The target is an SH3 domain-containing protein.

Target sequence: MNQYVVIKPHHSTYPDPITLKTGDKVIYGKEDTEYPNWIFCTSPSGKKGWVPKQILSQDKRPHFATVSEDYSAHELTVEAGETLTGLRQLNEWTFCRRDTGEEGWIPDSCIKKIT

Starting nanobody, numbered sequentially along the chain: QVQLVESGGALVQPGGSLRLSCAASGFIDRIFLMRWYRQAPGKEREWVAGIYLSSGSTSYEDSVEGRFTISRDDARNTVYLQMNSLKPEDTAVYYCAARVFPYSEPGKTYWGQGTQVTVSS

Computed backbone of the complex, before any changes:
């Protein structure tokens, strides 16, 4: 696992992020033409949010996909100088864990790897 | 939620140089792409240059490549456009634009108010 230091604060204002479980069916929405591999999905509960393309298997039905692993779009709120454990990097975002055990996404532009 | 303020526009002679600034404020941590556009009188707004903030990758419209350089200062949350070898056809209002990764809506672009550049003898 990689260690990171926060070099630019990140403030989540995302009060109710989309969460998904393996096997969930979602509406497979748009992908930004300039920021690829994040898909705007609608969950079975009607919640909307961005989901990594890598965890979506497109259904035989058009505009639907099956989620291949548990996922939360939760983002960490962090201050510069904080250290984090990087768990998974996808599509210019890193899923991190802080000392308290809280987990969430941070933009790669906000963190720098500690060597 | 993002505010952009351009500055540095001026009257300059052909062959001159000018540096534009675009200062970003608000929820700037979600900005992934900064761009400059320009609009000459009676013409459509056209893309000039862009920079991806994570990779640092830059791109330019053909007519400005080699003369204009886009750069950034992450500490000041500011993007610059260095314009060299200015020509009368570079006369325009220059706009800064930011693409943000939104929470719950498809991608959104924020625009500044523009800064006037005039290249004339």
């Amino acid at each position: 696992m990689n260690q990171y230091v926060v070099i630019k604060p990140h403030h989540s204002t995302y009060p109710d992020p989309i969460t998904l479980k393996t096997g969930d069916k979602v509406i497979y929405g748009k992908e930004d033409t300039e920021y690829p591999n994040w898909i705007f999905c609608t969950s079975p509960s009607g919640k909307k949010g961005w989901v990594p393309k890598q965890i979506l298997s497109q259904d035989k039905r058009p505009h639907f996909a099956t989620v291949s692993e548990d996922y939360s779009a939760h983002e960490l709120t962090v201050e510069a100088g904080e250290t984090l454990t990087g768990l998974r990097q996808l599509n210019e975002w890193t899923f991190c864990r802080r000392d308290t055990g809280e987990e969430g996404w941070i933009p790669d532009s906000c963190i720098k790897k500690i060597t | 939620q993002v505010q952009l303020v351009e500055s540095g526009g001026a009257l300059v002679q052909p062959g001159g140089s000018l540096r534009l600034s675009c200062a970003a404020s608000g929820f700037i941590d979600r900005i992934f792409l900064m761009r400059w556009y320009r609009q000459a009188p009676g013409k459509e707004r056209e893309w000039v240059a862009g920079i991806y903030l994570s990779s640092g990758s830059t791109s330019y419209e053909d007519s400005v490549e080699g003369r204009f350089t886009i750069s950034r200062d992450d500490a000041r949350n500011t993007v610059y456009l260095q314009m060299n070898s200015l020509k009368p056809e570079d006369t325009a209002v220059y706009y800064c634009a930011a693409r943000v990764f939104p929470y719950s809506e498809p991608g959104k672009t924020y625009w500044g108010q523009g800064t006037q550049v005039t290249v004339s003898s």

All structures and binding changes described here are computed predictions, not measurements.

The first trial mutates Asp29 to Ser in the binder's CDR1. The aspartate rests against target His10 and hydrogen-bonds to it and to the backbone of His11. The predicted outlook for binding is positive, and this variant becomes the template, the best design so far, on which further mutations are made. Serine keeps both His10 contacts and gives up the His11 bond, suggesting that a small, neutral polar group suffices here.

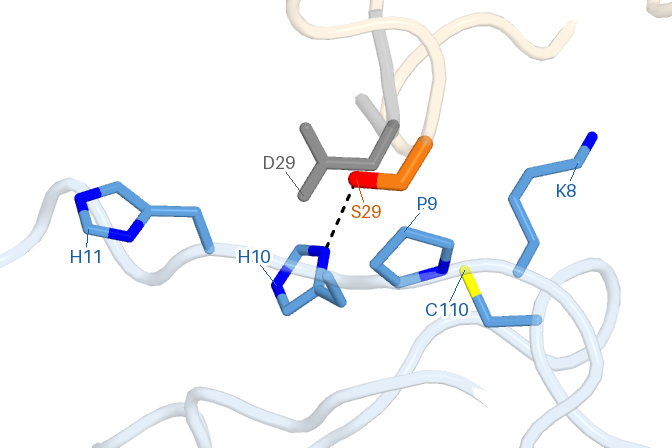
Asp29 to Ser, with the old side chain gray, the new one orange and target residues, including His10 and His11, blue. Each close-up shows one of several predicted models, with close polar atoms joined by dashes; the text goes by what most predictions agree on, which may be fewer bonds.

Trial 2 changes Tyr103 to Leu in CDR3. In the template, the tyrosine only grazes target Thr13, Tyr14 and Trp50. After the mutation, the binder is predicted to hold the target more tightly, and Leu103 is kept. The binder shifts, seating leucine among target Trp38, Ala73, Glu75, Trp93 and Trp105, while its backbone hydrogen-bonds to Trp50 and Glu75. Filling this tryptophan-rich pocket with a nonpolar side chain probably accounts for the gain.

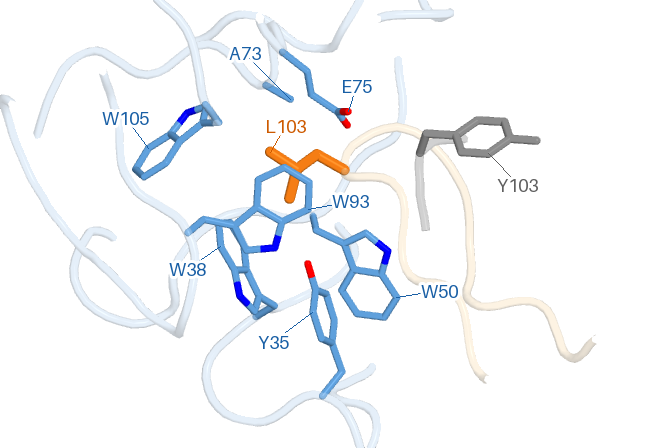
Tyr103 to Leu among target Trp38, Trp50, Trp93 and Trp105, with the old binder laid onto the new pose.

Trial 3 changes Pro106 to Met, at a CDR3 position lying against target Phe40. If this mutation is applied, binding is expected to fall, so proline stays. Methionine leaves Phe40 and merely brushes Trp50, while contacts elsewhere rearrange. The proline ring may both supply a compact contact and hold the loop in shape.

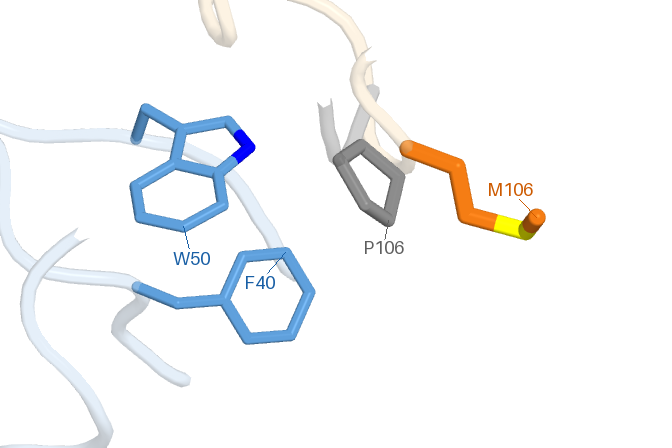
Pro106 to Met near target Phe40 and Trp50.

Trial 4 combines Arg99 to Ser with Pro106 to Ser in CDR3. The arginine forms salt bridges with target Asp32 and Glu34, and the proline touches Phe40. The model suggests that the pair greatly loosens binding, and neither is kept. No reliable placement of the binder emerges. Lost charge pairing and a more flexible loop are both plausible causes, but they cannot be separated.

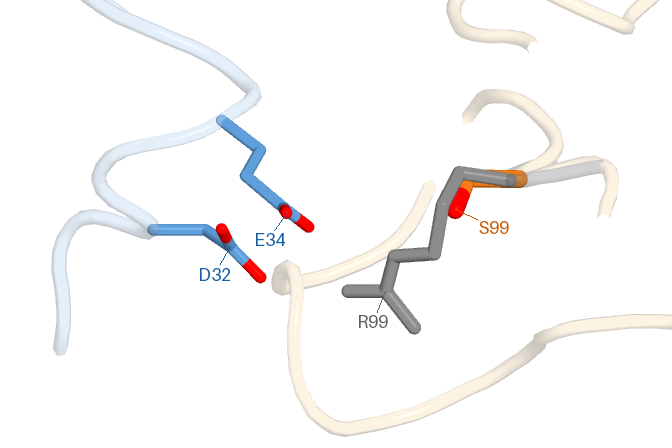
Arg99 to Ser beside target Asp32 and Glu34, with the variant laid onto the earlier pose.

Trial 5 pairs Phe32 to Asn with Leu103 to Val. Phe32, in CDR1, lies against target Tyr35 and Glu92, while Leu103 occupies the tryptophan pocket. The variant's predicted affinity sinks far below the template's, and it is set aside. Its binding geometry is too uncertain to interpret, though both mutations remove nonpolar surface that probably suits the target's aromatic rings.

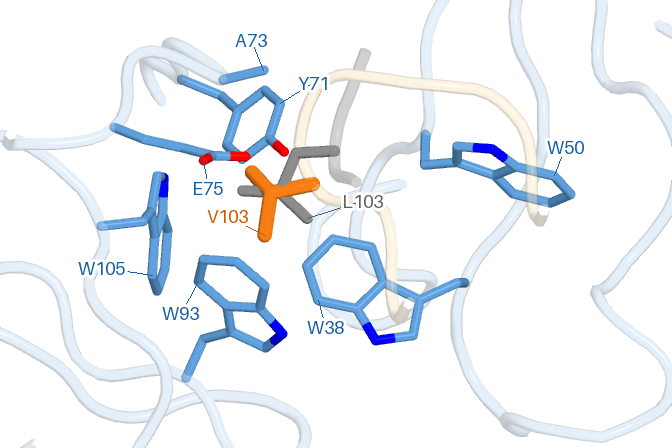
Leu103 to Val with target Trp38, Trp50, Trp93 and Trp105.

Trial 6 changes Ser104 to Ile, where CDR3 meets target Tyr14. The mutation is predicted to be detrimental, and serine remains. Isoleucine loses Tyr14 and only skims Phe40, and binder Arg30, Phe32 and Tyr52 each lose a contact, although Phe101 and Pro102 each gain one. The branched side chain may be too bulky for this stretch of loop.

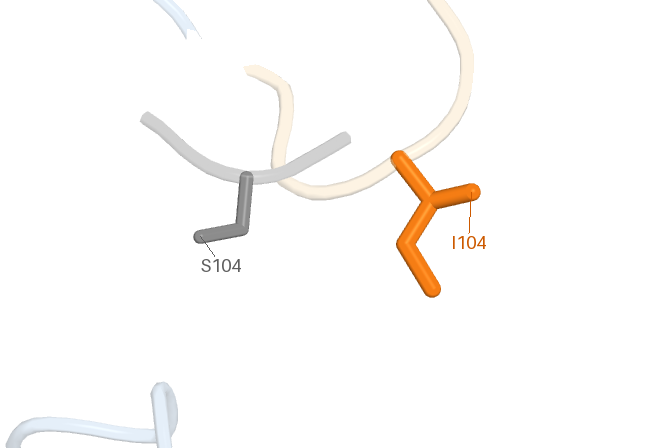
Ser104 to Ile, with the old binder laid onto the new pose and no target residue near enough to draw.

Trial 7 tests Ser104 to Leu at the same contact with target Tyr14. The computed outlook is negative, so the template stands. Leucine does reach Tyr14, but the binder shifts and loses contacts with target His11, Glu92 and Asp32. Together with the isoleucine result, this suggests that added nonpolar bulk here disturbs the fit elsewhere.

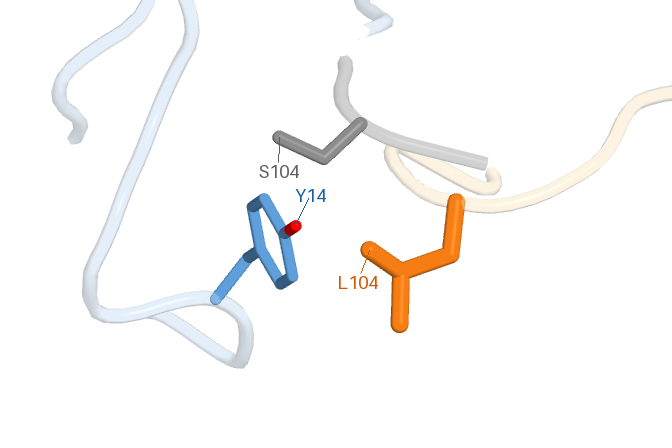
Ser104 to Leu beside target Tyr14, with the old binder laid onto the new pose.

Trial 8 joins Ser29 to Asp with Phe32 to Tyr. The serine hydrogen-bonds to target His10, and the phenylalanine touches Tyr35 and Glu92. With both mutations, the modelled binder holds on more loosely, and neither is adopted. Aspartate regains the His11 backbone bond, but tyrosine keeps only Tyr35, and binder Phe101 loses its backbone bond to that residue. Aspartate's showing in the first trial could explain the decline, leaving the effect of the added hydroxyl unknown.

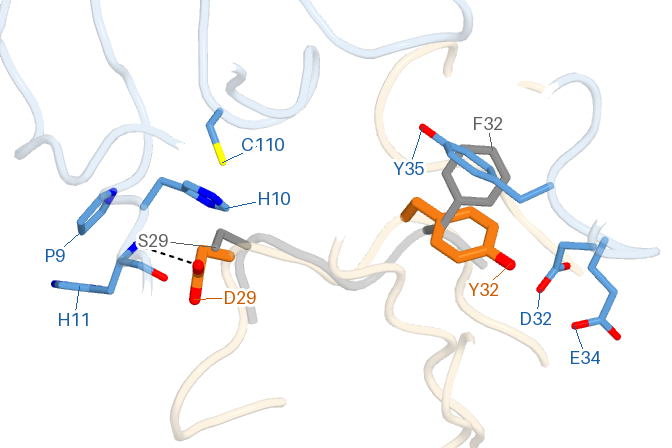
Ser29 to Asp and Phe32 to Tyr near target His10, His11, Glu34 and Tyr35.

Trial 9 changes the binder's Arg35 to Leu, replacing a CDR1 residue that forms a salt bridge with target Glu34. With this mutation, predicted binding drops sharply, so arginine is retained. Leucine hardly reaches Glu34, and binder Tyr52 also stops resting against it. A shorter, uncharged side chain probably leaves the carboxylate poorly compensated within the interface.

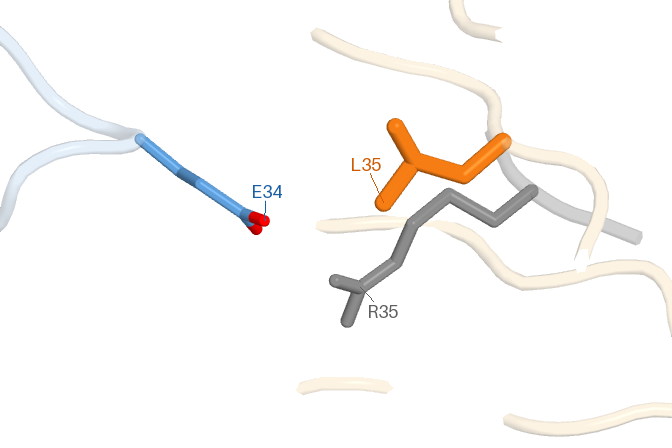
Arg35 to Leu beside target Glu34.

Trial 10 combines Phe32 to Leu with Leu103 to Ala, altering the contact with target Tyr35 and Glu92 and the occupant of the tryptophan pocket. The model points to much looser binding, and the template is unchanged. No trustworthy complex is available to inspect. Alanine would presumably leave much of the pocket empty, but losing the ring at binder position 32 may also matter.

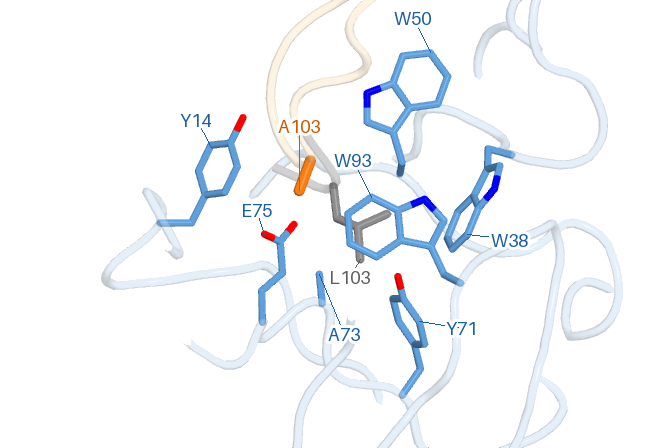
Leu103 to Ala with target Trp38, Trp50, Ala73 and Trp93.

Trial 11 pairs Arg30 to Ser in CDR1 with Gly107 to Ile in CDR3. The arginine touches target His10, hydrogen-bonds to the His11 backbone and forms a salt bridge with Glu75, whereas the glycine scarcely meets Trp50. Predicted affinity rises far above the template's, and both mutations are carried forward. Ser30 makes only glancing contacts, but Ile107 lies against target Asp32 and Trp50, and binder Phe101 picks up Trp38 and Trp93. The new CDR3 packing plausibly outweighs the lost salt bridge, although neither mutation is tested alone.

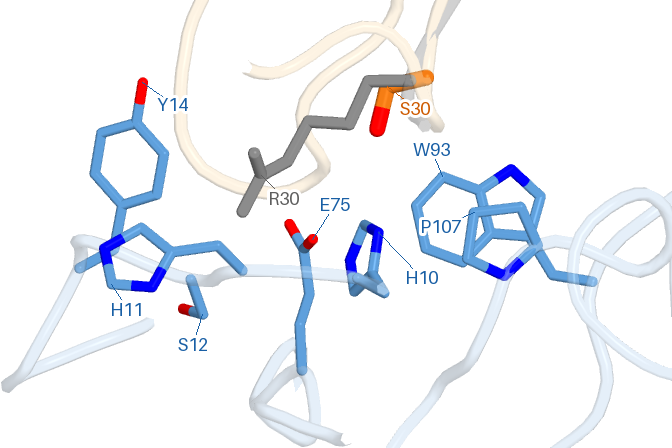
Arg30 to Ser near target His10, His11, Glu75 and Trp93.

Trial 12 changes Leu33 to His, where CDR1 touches target Glu34, and Leu103 to Phe in the tryptophan pocket. The pair is predicted to be roughly neutral, and the template keeps both leucines. Histidine makes little contact with Glu34, while phenylalanine meets the same pocket residues as leucine but lacks the backbone bond to Glu75. The pocket seems to accept an aromatic ring, though opposing effects could be cancelling.

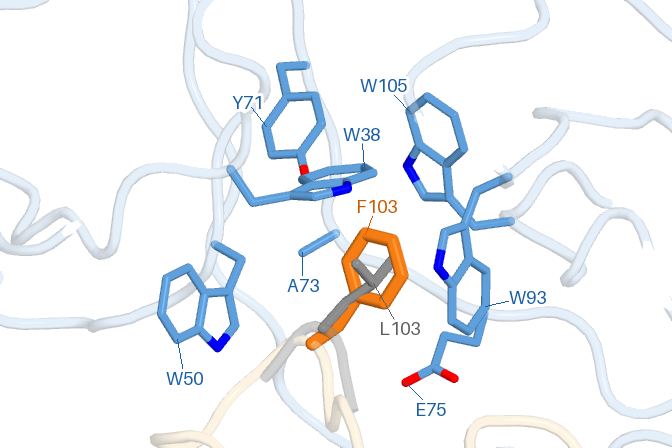
Leu103 to Phe among target Trp38, Glu75, Trp93 and Trp105.

Trial 13 changes Phe32 to Trp. In the present template, the phenylalanine rests on target Glu34 and Tyr35. The predicted outlook is strongly negative, and phenylalanine stays. Tryptophan hydrogen-bonds to the Glu34 backbone and touches Tyr35 and Glu92, while binder Leu103 loses target Ala73. These contacts do not explain so large a decline, though the bigger ring may crowd the site.

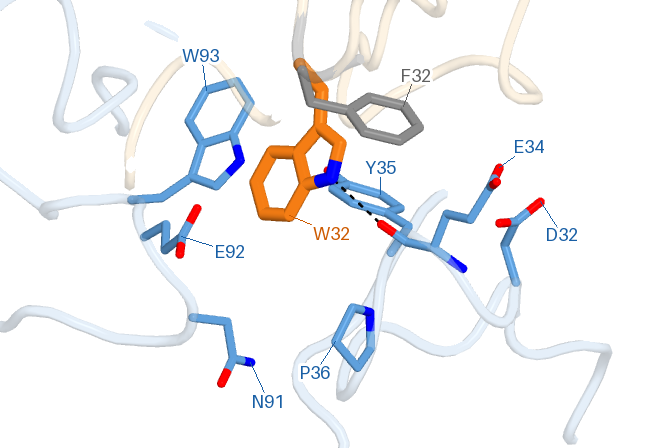
Phe32 to Trp near target Glu34, Tyr35 and Glu92.

Trial 14 changes Ile107 to His at the contact with target Asp32 and Trp50. Afterwards the binder is expected to grip more loosely, so isoleucine is kept. Histidine touches both residues and adds a hydrogen bond to Asp32, but binder Leu33 and Leu103 lose contact with Glu34 and Ala73, respectively. The new bond may not repay the cost of removing water from a polar ring.

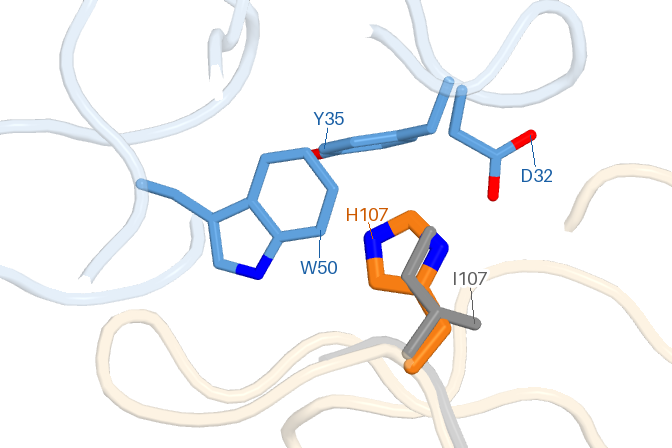
Ile107 to His with target Asp32, Tyr35 and Trp50.

Trial 15 combines Phe27 to Leu with Ser30 to Arg in CDR1. The phenylalanine lies against target His11, and the serine only brushes His10, Glu75, Trp93 and Pro107. When both are applied, computed binding goes up, and the variant becomes the template. Leucine preserves the His11 contact. Arginine restores the Glu75 salt bridge, hydrogen-bonds to His10 and the His11 backbone, and leans on Trp93. Its reach and charge are a plausible explanation, but Leu27 may contribute too.

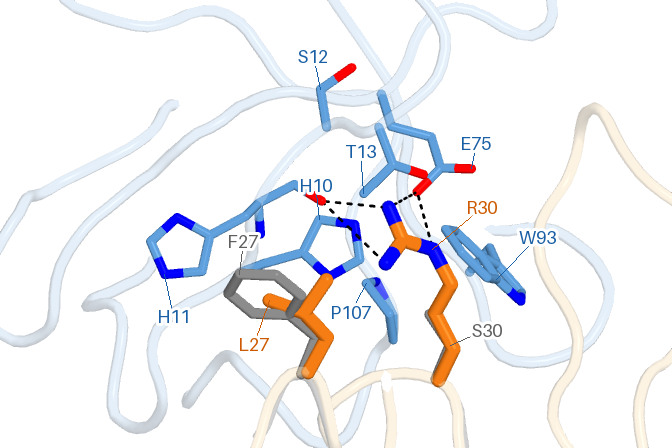
Ser30 to Arg and Phe27 to Leu near target His10, His11, Glu75 and Trp93.

Trial 16 pairs Leu103 to Ile, in the tryptophan pocket, with Ile107 to Lys, beside target Asp32 and Trp50. The modelled complex indicates much weaker binding, and neither is kept. Ile103 reproduces leucine's contacts. Lysine forms salt bridges with Asp32 and Glu34 but leaves Trp50, and binder Arg99 loses its own bridge to Asp32. Lysine may be competing for an acidic patch that is already paired, although a cost from isoleucine's different branching cannot be excluded.

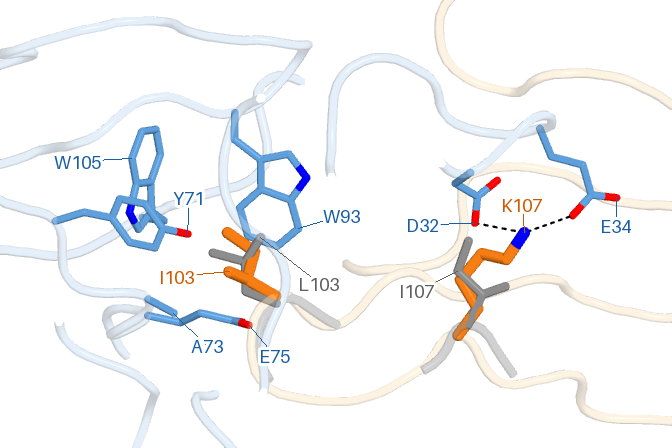
Leu103 to Ile and Ile107 to Lys with target Asp32, Glu34, Glu75, Trp93 and Trp105.

The best design of the series comes from trial 15. It differs from the start by Phe27 to Leu, Asp29 to Ser, Tyr103 to Leu and Gly107 to Ile. Its interface is modelled with confidence, and its predicted binding is far better than the starting nanobody's.

Final sequence: QVQLVESGGALVQPGGSLRLSCAASGLISRIFLMRWYRQAPGKEREWVAGIYLSSGSTSYEDSVEGRFTISRDDARNTVYLQMNSLKPEDTAVYYCAARVFPLSEPIKTYWGQGTQVTVSS

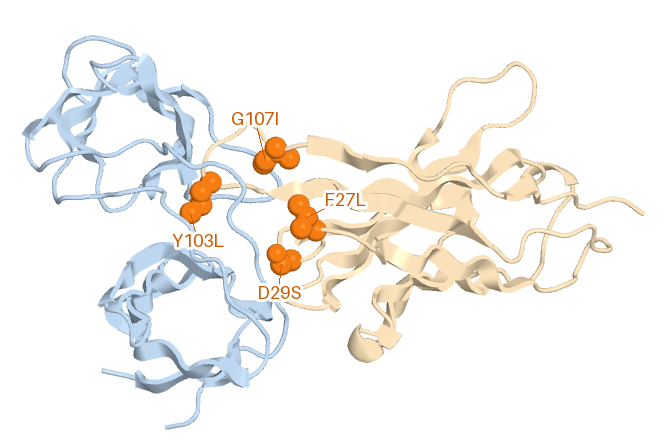
The whole final complex, with the target pale blue, the binder pale orange and side chains that differ from the start as orange spheres.

The predictions favor a binder whose CDR3 covers the target's aromatic surface with nonpolar side chains: leucine, or perhaps phenylalanine, at 103 in the tryptophan pocket, Phe101 against Tyr35 and the nearby tryptophans, Pro106 on Phe40 and Ile107 on Trp50. Around this core, binder Arg35 and Arg99 pair with the acidic patch of target Asp32 and Glu34, and Arg30 pairs with Glu75. Serine suits binder positions 29 and 104, and phenylalanine suits 32.

The predictions disfavor bulky aliphatic residues at binder position 104, tryptophan at 32, methionine at 106, histidine at 107 and loss of the Arg35 charge. With less certainty, because the mutations come in pairs, they also argue against shrinking Phe32 and Leu103, removing Arg99 or placing lysine at 107. Throughout, an added hydrogen bond or salt bridge is best weighed against the packing and pairing it displaces.